# Fitting an antibody to a charged helical surface

How can a binder grip a surface where acids and bases alternate with oily side chains? A charge that suits one residue may repel its neighbour, and nonpolar groups must find each other without stranding polar ones. This is the problem posed by a helical site on an outer membrane efflux protein from Bacteroides oleiciplenus YIT 12058.

Target sequence, possibly a single domain: MYSEIEQAVADMNGQADEFYQADRQEEAMKIAHQLNLRKYEEGLVSAIDLHTSANRLMQARAEKLNARLKYSLKKRLVNYYKGEPFIGE

The binder is an antibody Fv with a heavy chain (HC) and a light chain (LC), each numbered sequentially.

Starting design: VH: EVQLLESGGDLIQPGGSLRLSCAASGVDFDLLYLSWVRQAPGKGLEWVSIIFPDGTAYYADSVKGRFTISRDNSKNTLYLQMHSLRAEDTAVYYCARAGALLTILVWGKGTTVTVSS VL: DIVMTQSPSFLSASVGDRVTITCRASQGNSLELAWYQQKPGKAPKLLIQAAALLRSGVPSRFSGSGSGTEFTLTISSLQPEDFATYYCQQGYGNTLTFGQGTKVEIK

In silico complex, binder last:
Amino acid sequence: MYSEIEQAVADMNGQADEFYQADRQEEAMKIAHQLNLRKYEEGLVSAIDLHTSANRLMQARAEKLNARLKYSLKKRLVNYYKGEPFIGE
Amino acid sequence: EVQLLESGGDLIQPGGSLRLSCAASGVDFDLLYLSWVRQAPGKGLEWVSIIFPDGTAYYADSVKGRFTISRDNSKNTLYLQMHSLRAEDTAVYYCARAGALLTILVWGKGTTVTVSS
Amino acid sequence: DIVMTQSPSFLSASVGDRVTITCRASQGNSLELAWYQQKPGKAPKLLIQAAALLRSGVPSRFSGSGSGTEFTLTISSLQPEDFATYYCQQGYGNTLTFGQGTKVEIK
Repeated sequence: MYSEIEQAVADMNGQADEFYQADRQEEAMKIAHQLNLRKYEEGLVSAIDLHTSANRLMQARAEKLNARLKYSLKKRLVNYYKGEPFIGE
Repeated sequence: EVQLLESGGDLIQPGGSLRLSCAASGVDFDLLYLSWVRQAPGKGLEWVSIIFPDGTAYYADSVKGRFTISRDNSKNTLYLQMHSLRAEDTAVYYCARAGALLTILVWGKGTTVTVSS
Repeated sequence: DIVMTQSPSFLSASVGDRVTITCRASQGNSLELAWYQQKPGKAPKLLIQAAALLRSGVPSRFSGSGSGTEFTLTISSLQPEDFATYYCQQGYGNTLTFGQGTKVEIK
């Protein structure tokens, strides 16, 4: 029981770190795309460049959403183990 | 939009201890990047500490070994436990939410800590 | 450790003036550069993210530029509500560093 709880907490914390990496990547891609959009409006980059950064942003957003959903699942597992009756070990 | 409200600031003697709290309202508190930033009277902003979603914490050199940042995800509350307080710790302490690239996106209103003999 | 140096530390200006504040970082391996405005007795307010991206609701007279270790905040025509202290800030690795601040006062 405690070993399972400890493992579930470790898995949840590992997933929080994966979310952090995905979140950082998504923010970097969002900023890059926003700068490209301004450059495109000024005629300094091509429509292909703009489309490329939009695609990278969309991919990063998908990875962030996936990491968030995986974290939510791990958190539910932790809460499930904590909800089991305590039997005085 | 996340809102942050600090509490626990007080007048305390040098060498004393104090715990600041920051109540957060928002979705997915567990996944926020949360920080303390302080400002001494008439001085600039000084970063104090940050805690990441995985519970990993980082500190400014001026507070390492004396301050501990922590979070209670069940209460949506960030804490700063301060020990061995010094006169130079006198400041307004802001609770802050950072983005993934460590820009502070949301500031609390601040709580005042005064360390005087 | 990273040091952020603002120039000038203090500046006196009139309404309508063009104001430029410079921020210099001791190292170039930083995350994004932000600019904050702080009025007396208030918490700071984020103006600019990623050196040049204005936050929603920030007047267009504010602009930011720069990369690497040198960044500028420009106010094209100073207004009465712009008299405040301005801070630059970057993340570096997993830590945050603020500049010392630039106080903009009425001449």

All structures, and all judgments of whether binding rises, falls or holds, are computed rather than measured. Each candidate carries substitutions made in the template, the best design so far, and is compared with it.

## Candidate 1

Problem: Is the candidate with HC D54E and L102I predicted to bind better than the template, worse, or the same?

Solution: Far worse. In CDR-H2, HC Asp54 rests against target Asp17, acid beside acid. Glutamate keeps that repulsion and loses the packing. In CDR-H3, Leu102 grazes target Arg24, while isoleucine makes no lasting contact. HC Tyr33 also stops packing against target Asp23. Either substitution could be responsible, and neither is kept.

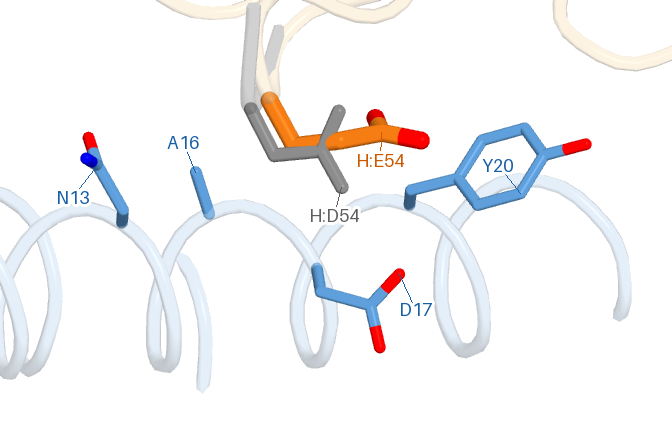
HC D54E near target Asn13, Ala16, Asp17 and Tyr20, with the old side chain gray, the new one orange and target residues blue. Here and below, any dashes link polar atoms that lie close in one sampled model; the text counts only contacts that most of the models share.

## Candidate 2

Problem: Estimate whether HC L102Y improves, impairs or maintains binding.

Solution: It likely impairs binding severely, and is dropped. HC Leu102 only brushes target Arg24, yet with tyrosine the complex cannot be modelled reliably. So faint a contact does not explain the loss; leucine may instead support the shape of CDR-H3.

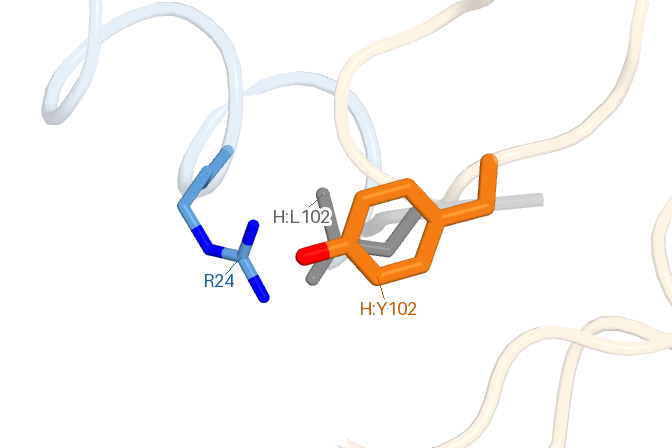
HC L102Y with target Arg24.

## Candidate 3

Problem: After HC L31W and Y33K, is the binder expected to hold the target more or less avidly?

Solution: Much less avidly, it seems. In the template's CDR-H1, Leu31 lies against target Phe19 and Tyr71, while Tyr33 meets target Tyr20 and hydrogen-bonds to Asp23. The candidate has no dependable binding geometry. Tryptophan may be too bulky, or lysine a poor replacement for a ring. The template stays.

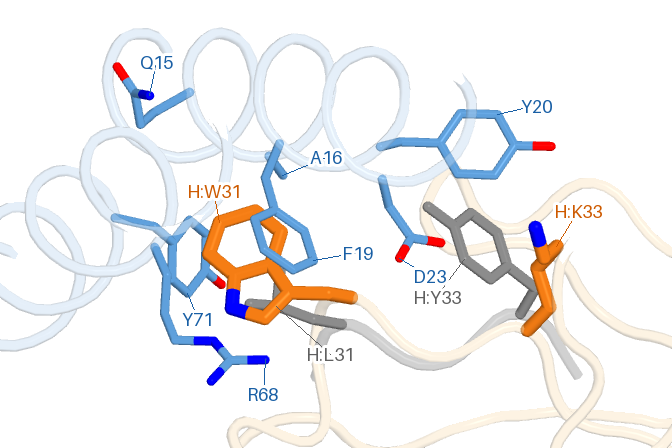
HC L31W and Y33K among target Ala16, Phe19, Tyr20, Asp23, Arg68 and Tyr71.

## Candidate 4

Problem: Do HC L101R and LC L31W improve predicted affinity?

Solution: No, it drops sharply, and both are discarded. HC Leu101 in CDR-H3 lies along target Arg24 and Glu27, and LC Leu31 in CDR-L1 just reaches Arg24. An arginine might pair with Glu27 but could equally repel Arg24, and tryptophan adds bulk nearby. The candidate's placement is too uncertain to test either idea.

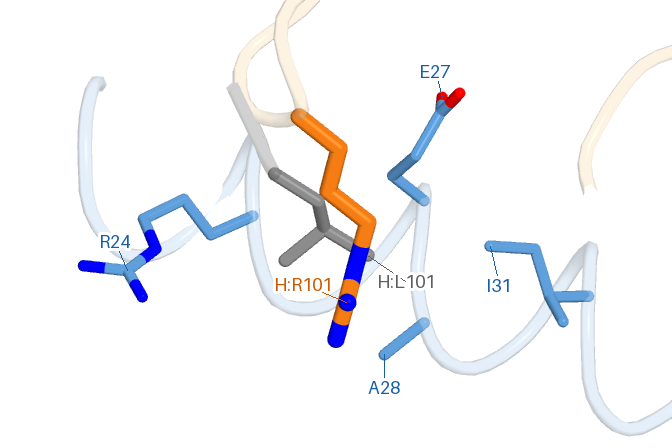
HC L101R near target Arg24, Glu27, Ala28 and Ile31.

## Candidate 5

Problem: With HC D28W and A100Q, is modelled binding better, worse or the same?

Solution: Much worse. HC Asp28 in CDR-H1 forms a salt bridge with target Arg68, which tryptophan cannot do. HC Ala100 in CDR-H3 nestles against target Asp23 and Arg24, with a backbone hydrogen bond to the latter, so glutamine may lack room. No trustworthy arrangement emerges, and the pair is rejected.

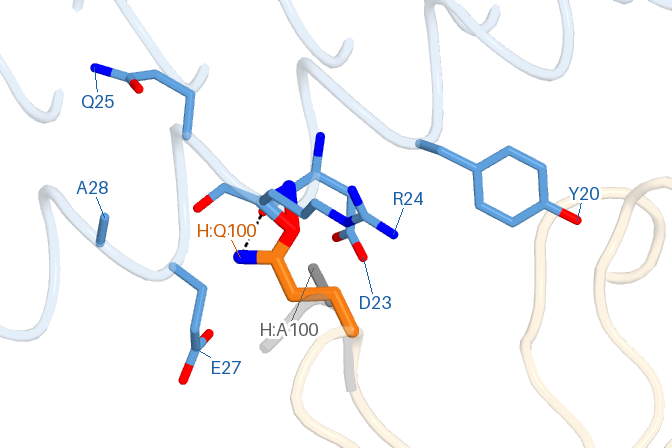
HC A100Q near target Tyr20, Asp23, Arg24 and Glu27.

## Candidate 6

Problem: Estimate the effect of HC F52Y and L102F on binding.

Solution: They likely impair it greatly. At HC position 52 in CDR-H2, tyrosine preserves phenylalanine's contact with target Tyr20 and adds a hydrogen bond to Arg24. HC Phe102, like leucine, only skims Arg24. However, HC Asp30 loses its hold on target Tyr71, and LC Gln49 its hydrogen bond to target Glu27. A local gain can come with distant losses, and neither substitution is retained.

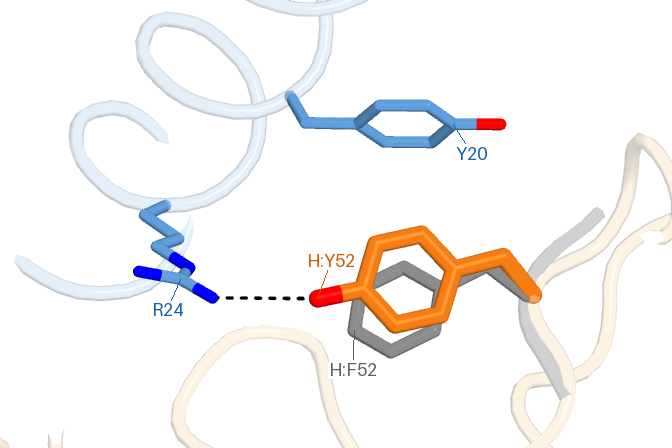
HC F52Y with target Tyr20 and Arg24, the old binder superimposed on the new pose.

## Candidate 7

Problem: After HC Y33N, should the binder grip more or less avidly?

Solution: Far less avidly, the prediction suggests. HC Tyr33 offers both a ring to target Tyr20 and a hydrogen bond to Asp23. Asparagine is polar but probably too short: it scarcely reaches Tyr20, the bond to Asp23 disappears, and the binder shifts. Tyrosine stays.

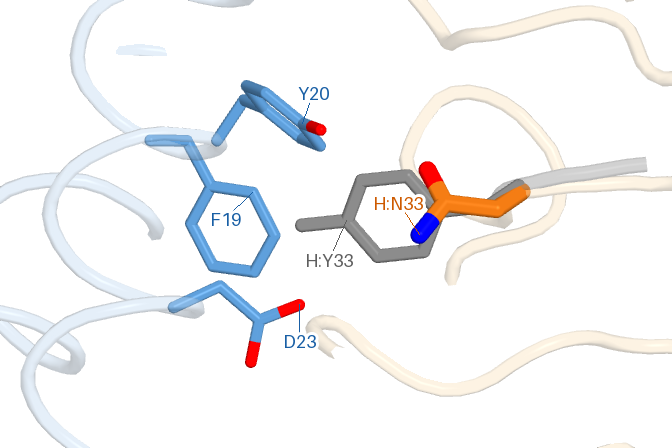
HC Y33N near target Phe19, Tyr20 and Asp23.

## Candidate 8

Problem: Is affinity computed to improve with HC L101F and LC A52L?

Solution: Yes, predicted affinity improves. HC Phe101 keeps leucine's contacts with target Arg24 and Glu27 and extends to Ala28. In CDR-L2, Ala52 has no steady partner, whereas leucine reaches target Leu35 and Arg38, with a backbone hydrogen bond to Arg38. Both plausibly bury more nonpolar surface, though their contributions cannot be separated. This candidate becomes the template.

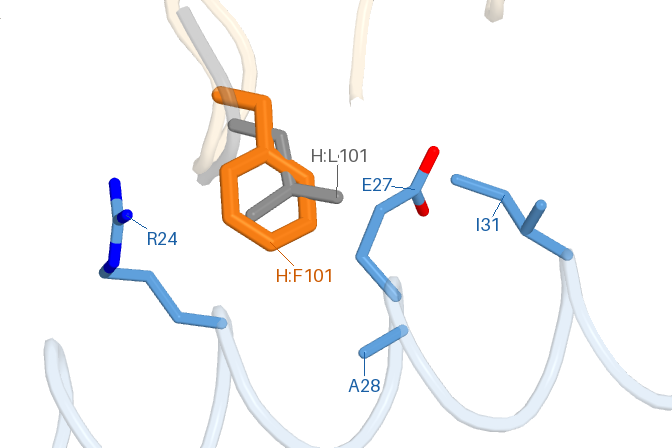
HC L101F with target Arg24, Glu27, Ala28 and Ile31.

## Candidate 9

Problem: Is the HC D54S candidate predicted to bind better, worse or the same?

Solution: Better. HC Asp54 holds a negative charge close to target Asp17. Small, neutral serine removes that conflict and settles against target Asn13. Relief of repulsion is the likely reason, consistent with the poor showing of the candidate carrying glutamate here. Ser54 joins the template.

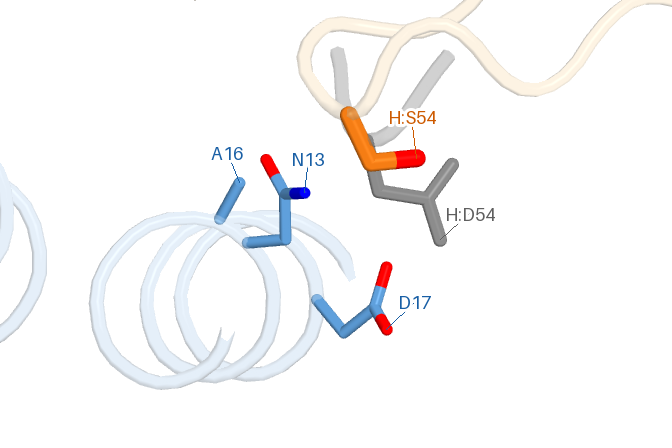
HC D54S near target Asn13, Ala16 and Asp17.

## Candidate 10

Problem: Estimate whether HC A100T and LC E32R improve, impair or maintain binding.

Solution: They likely impair it badly. HC Thr100 adds contact with target Tyr20 and hydrogen-bonds to Glu27, but loses alanine's backbone bond to Arg24. In CDR-L1, Glu32 sits near target Glu27 and touches Ile31; arginine gives up Ile31 and lands near target Arg24. Reversing the charge appears to trade one repulsion for another, although threonine may share the blame. Neither is kept.

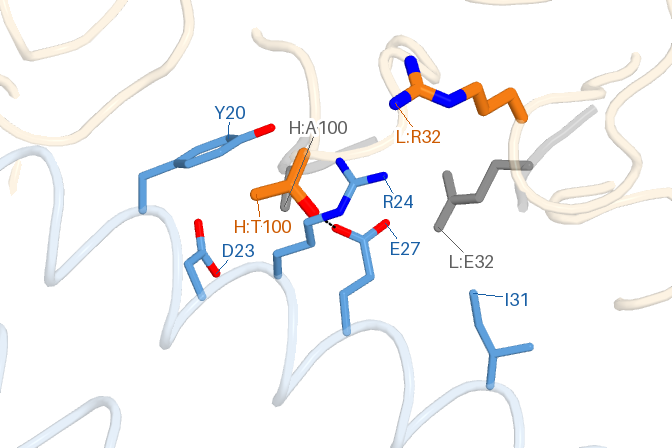
HC A100T and LC E32R among target Tyr20, Asp23, Arg24, Glu27 and Ile31.

## Candidate 11

Problem: After HC L31I and A100G, is modelled binding more or less avid?

Solution: Much less avid, it appears, with no reliable docking. In the template, HC Leu31 fits against target Phe19, Arg68 and Tyr71, and isoleucine's earlier branching may spoil that fit. Glycine removes the HC Ala100 methyl group beside target Asp23 and Arg24 and may loosen the loop. The template is unchanged.

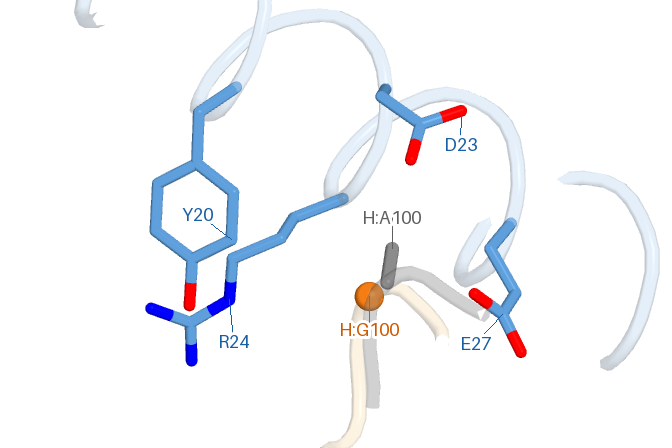
HC A100G near target Tyr20, Asp23, Arg24 and Glu27.

## Candidate 12

Problem: Does LC L53I improve predicted affinity?

Solution: No, it stays about level. At this CDR-L2 position, leucine and isoleucine both lie against target Ile31 and Gln34, so either nonpolar shape seems adequate. Elsewhere, LC Glu32 loses both its packing with target Ile31 and its unfavorable closeness to Glu27. Leucine remains.

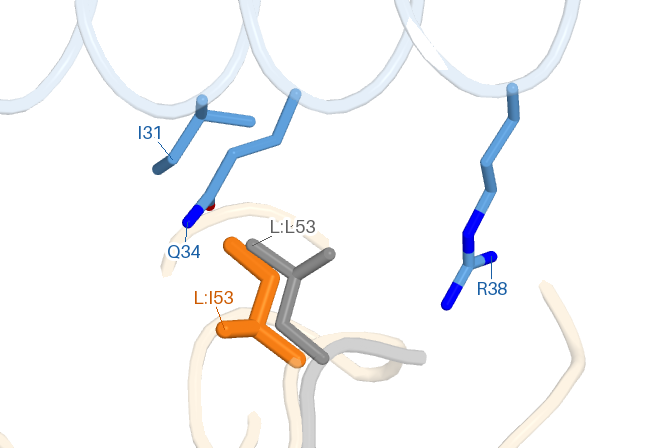
LC L53I with target Ile31, Gln34 and Arg38.

## Candidate 13

Problem: With HC P53A and G99S, is computed binding better, worse or the same?

Solution: Better. Alanine in CDR-H2, like the proline before it, only grazes target Ala16. Serine in CDR-H3 just reaches target Glu27, where glycine has no steady contact. The clearer changes lie next door: HC Ser54 gains a hydrogen bond to target Asp17, and the HC Ala100 backbone gains one to Glu27. LC Leu31 also meets target Ile31, while LC Glu32 leaves Ile31 and Glu27. The substitutions may work by reshaping their loops, and both enter the template.

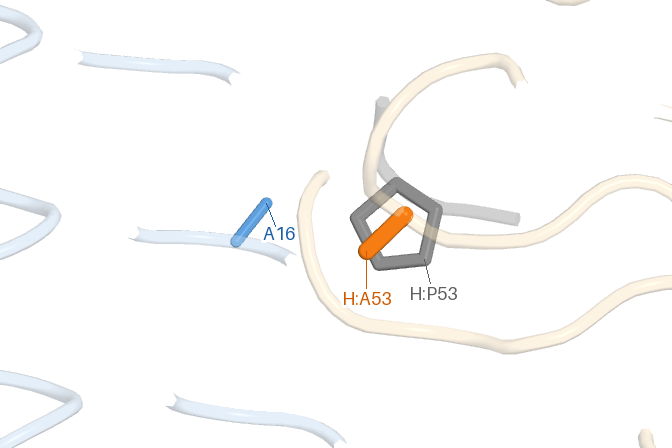
HC P53A beside target Ala16.

## Candidate 14

Problem: Estimate how LC L53I affects binding in this updated template.

Solution: It likely maintains binding. LC Leu53 now touches target Leu35 as well as Ile31 and Gln34, and isoleucine covers the same patch. The HC Ala100 backbone bond to target Glu27 is lost with little apparent cost. Leucine is again retained.

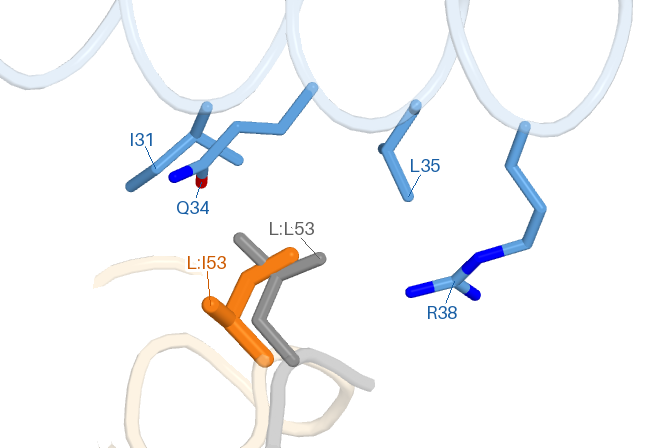
LC L53I with target Ile31, Gln34, Leu35 and Arg38.

## Candidate 15

Problem: After HC F52L and F101R, is the binder expected to attach more or less avidly?

Solution: Far less avidly, it seems. HC Phe52 meets target Tyr20, and HC Phe101 spans target Arg24, Glu27, Ala28 and Ile31. Neither replacement keeps a steady contact. LC Leu31 also loses target Ile31, and LC Glu32 its salt bridge with target Arg24. Removing both rings probably costs essential packing, so the template stands.

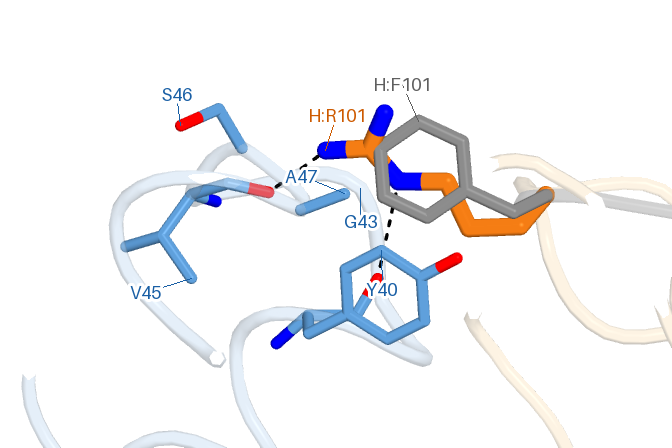
HC F101R with target Tyr40, Gly43, Val45, Ser46 and Ala47, the old binder superimposed on the new pose.

## Candidate 16

Problem: Do LC L31A and L52W improve modelled affinity?

Solution: No, it is roughly steady. LC Ala31 gives up leucine's contact with target Ile31. LC Trp52 spreads over target Gln34, Leu35 and Arg38 but lacks leucine's backbone bond to Arg38, and LC Leu53 loses target Ile31. Gains and losses may cancel, and neither substitution is adopted.

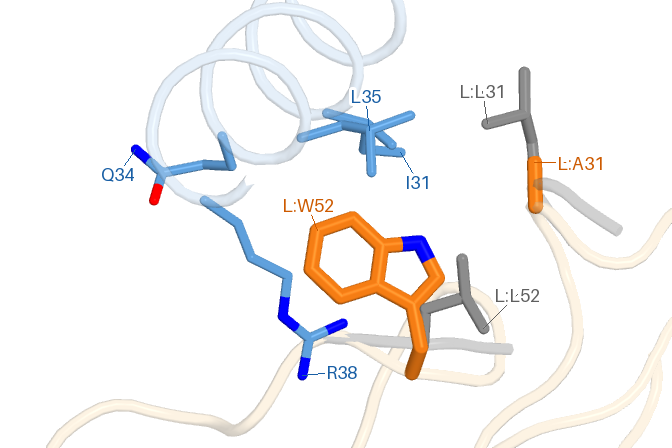
LC L31A and L52W near target Ile31, Gln34, Leu35 and Arg38.

## What this target wants

The best design is candidate 13, which is predicted to bind far better than the start and has a confidently modelled interface. It carries HC P53A, D54S, G99S and L101F, plus LC A52L.

Final sequence: VH: EVQLLESGGDLIQPGGSLRLSCAASGVDFDLLYLSWVRQAPGKGLEWVSIIFASGTAYYADSVKGRFTISRDNSKNTLYLQMHSLRAEDTAVYYCARASAFLTILVWGKGTTVTVSS VL: DIVMTQSPSFLSASVGDRVTITCRASQGNSLELAWYQQKPGKAPKLLIQAALLLRSGVPSRFSGSGSGTEFTLTISSLQPEDFATYYCQQGYGNTLTFGQGTKVEIK

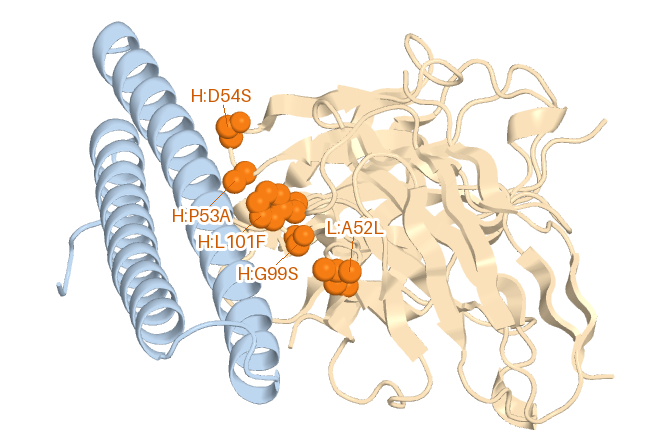
The final complex, with the target pale blue, the binder pale orange and side chains that differ from the start as orange spheres.

The predictions favor keeping the CDR-H1 contacts: HC Asp28 and Asp30 opposite target Arg68 and Lys75, HC Leu31 against target Phe19 and Tyr71, and HC Tyr33 reaching target Tyr20 and Asp23. In CDR-H2, they favor the Phe52 ring against target Tyr20 and a small, neutral hydrogen-bonding residue at 54, facing target Asp17.

In CDR-H3, the favored arrangement is a compact Ala100 whose backbone bonds to target Arg24 and Glu27, followed by an aromatic Phe101. HC Ala53 and Ser99 help as a pair, perhaps through loop shape. Nonpolar side chains at LC 52 and 53 cover the patch around target Ile31 and Leu35 with some freedom of shape, while LC Glu32 pairs with target Arg24.

The clearest things to avoid are an acid at HC 54, a short replacement for HC Tyr33 and tyrosine at HC 102. Every candidate that alters HC Ala100 or Leu102, or places arginine at HC 101 or LC 32, also fares poorly in the predictions, though most of that evidence comes from paired substitutions.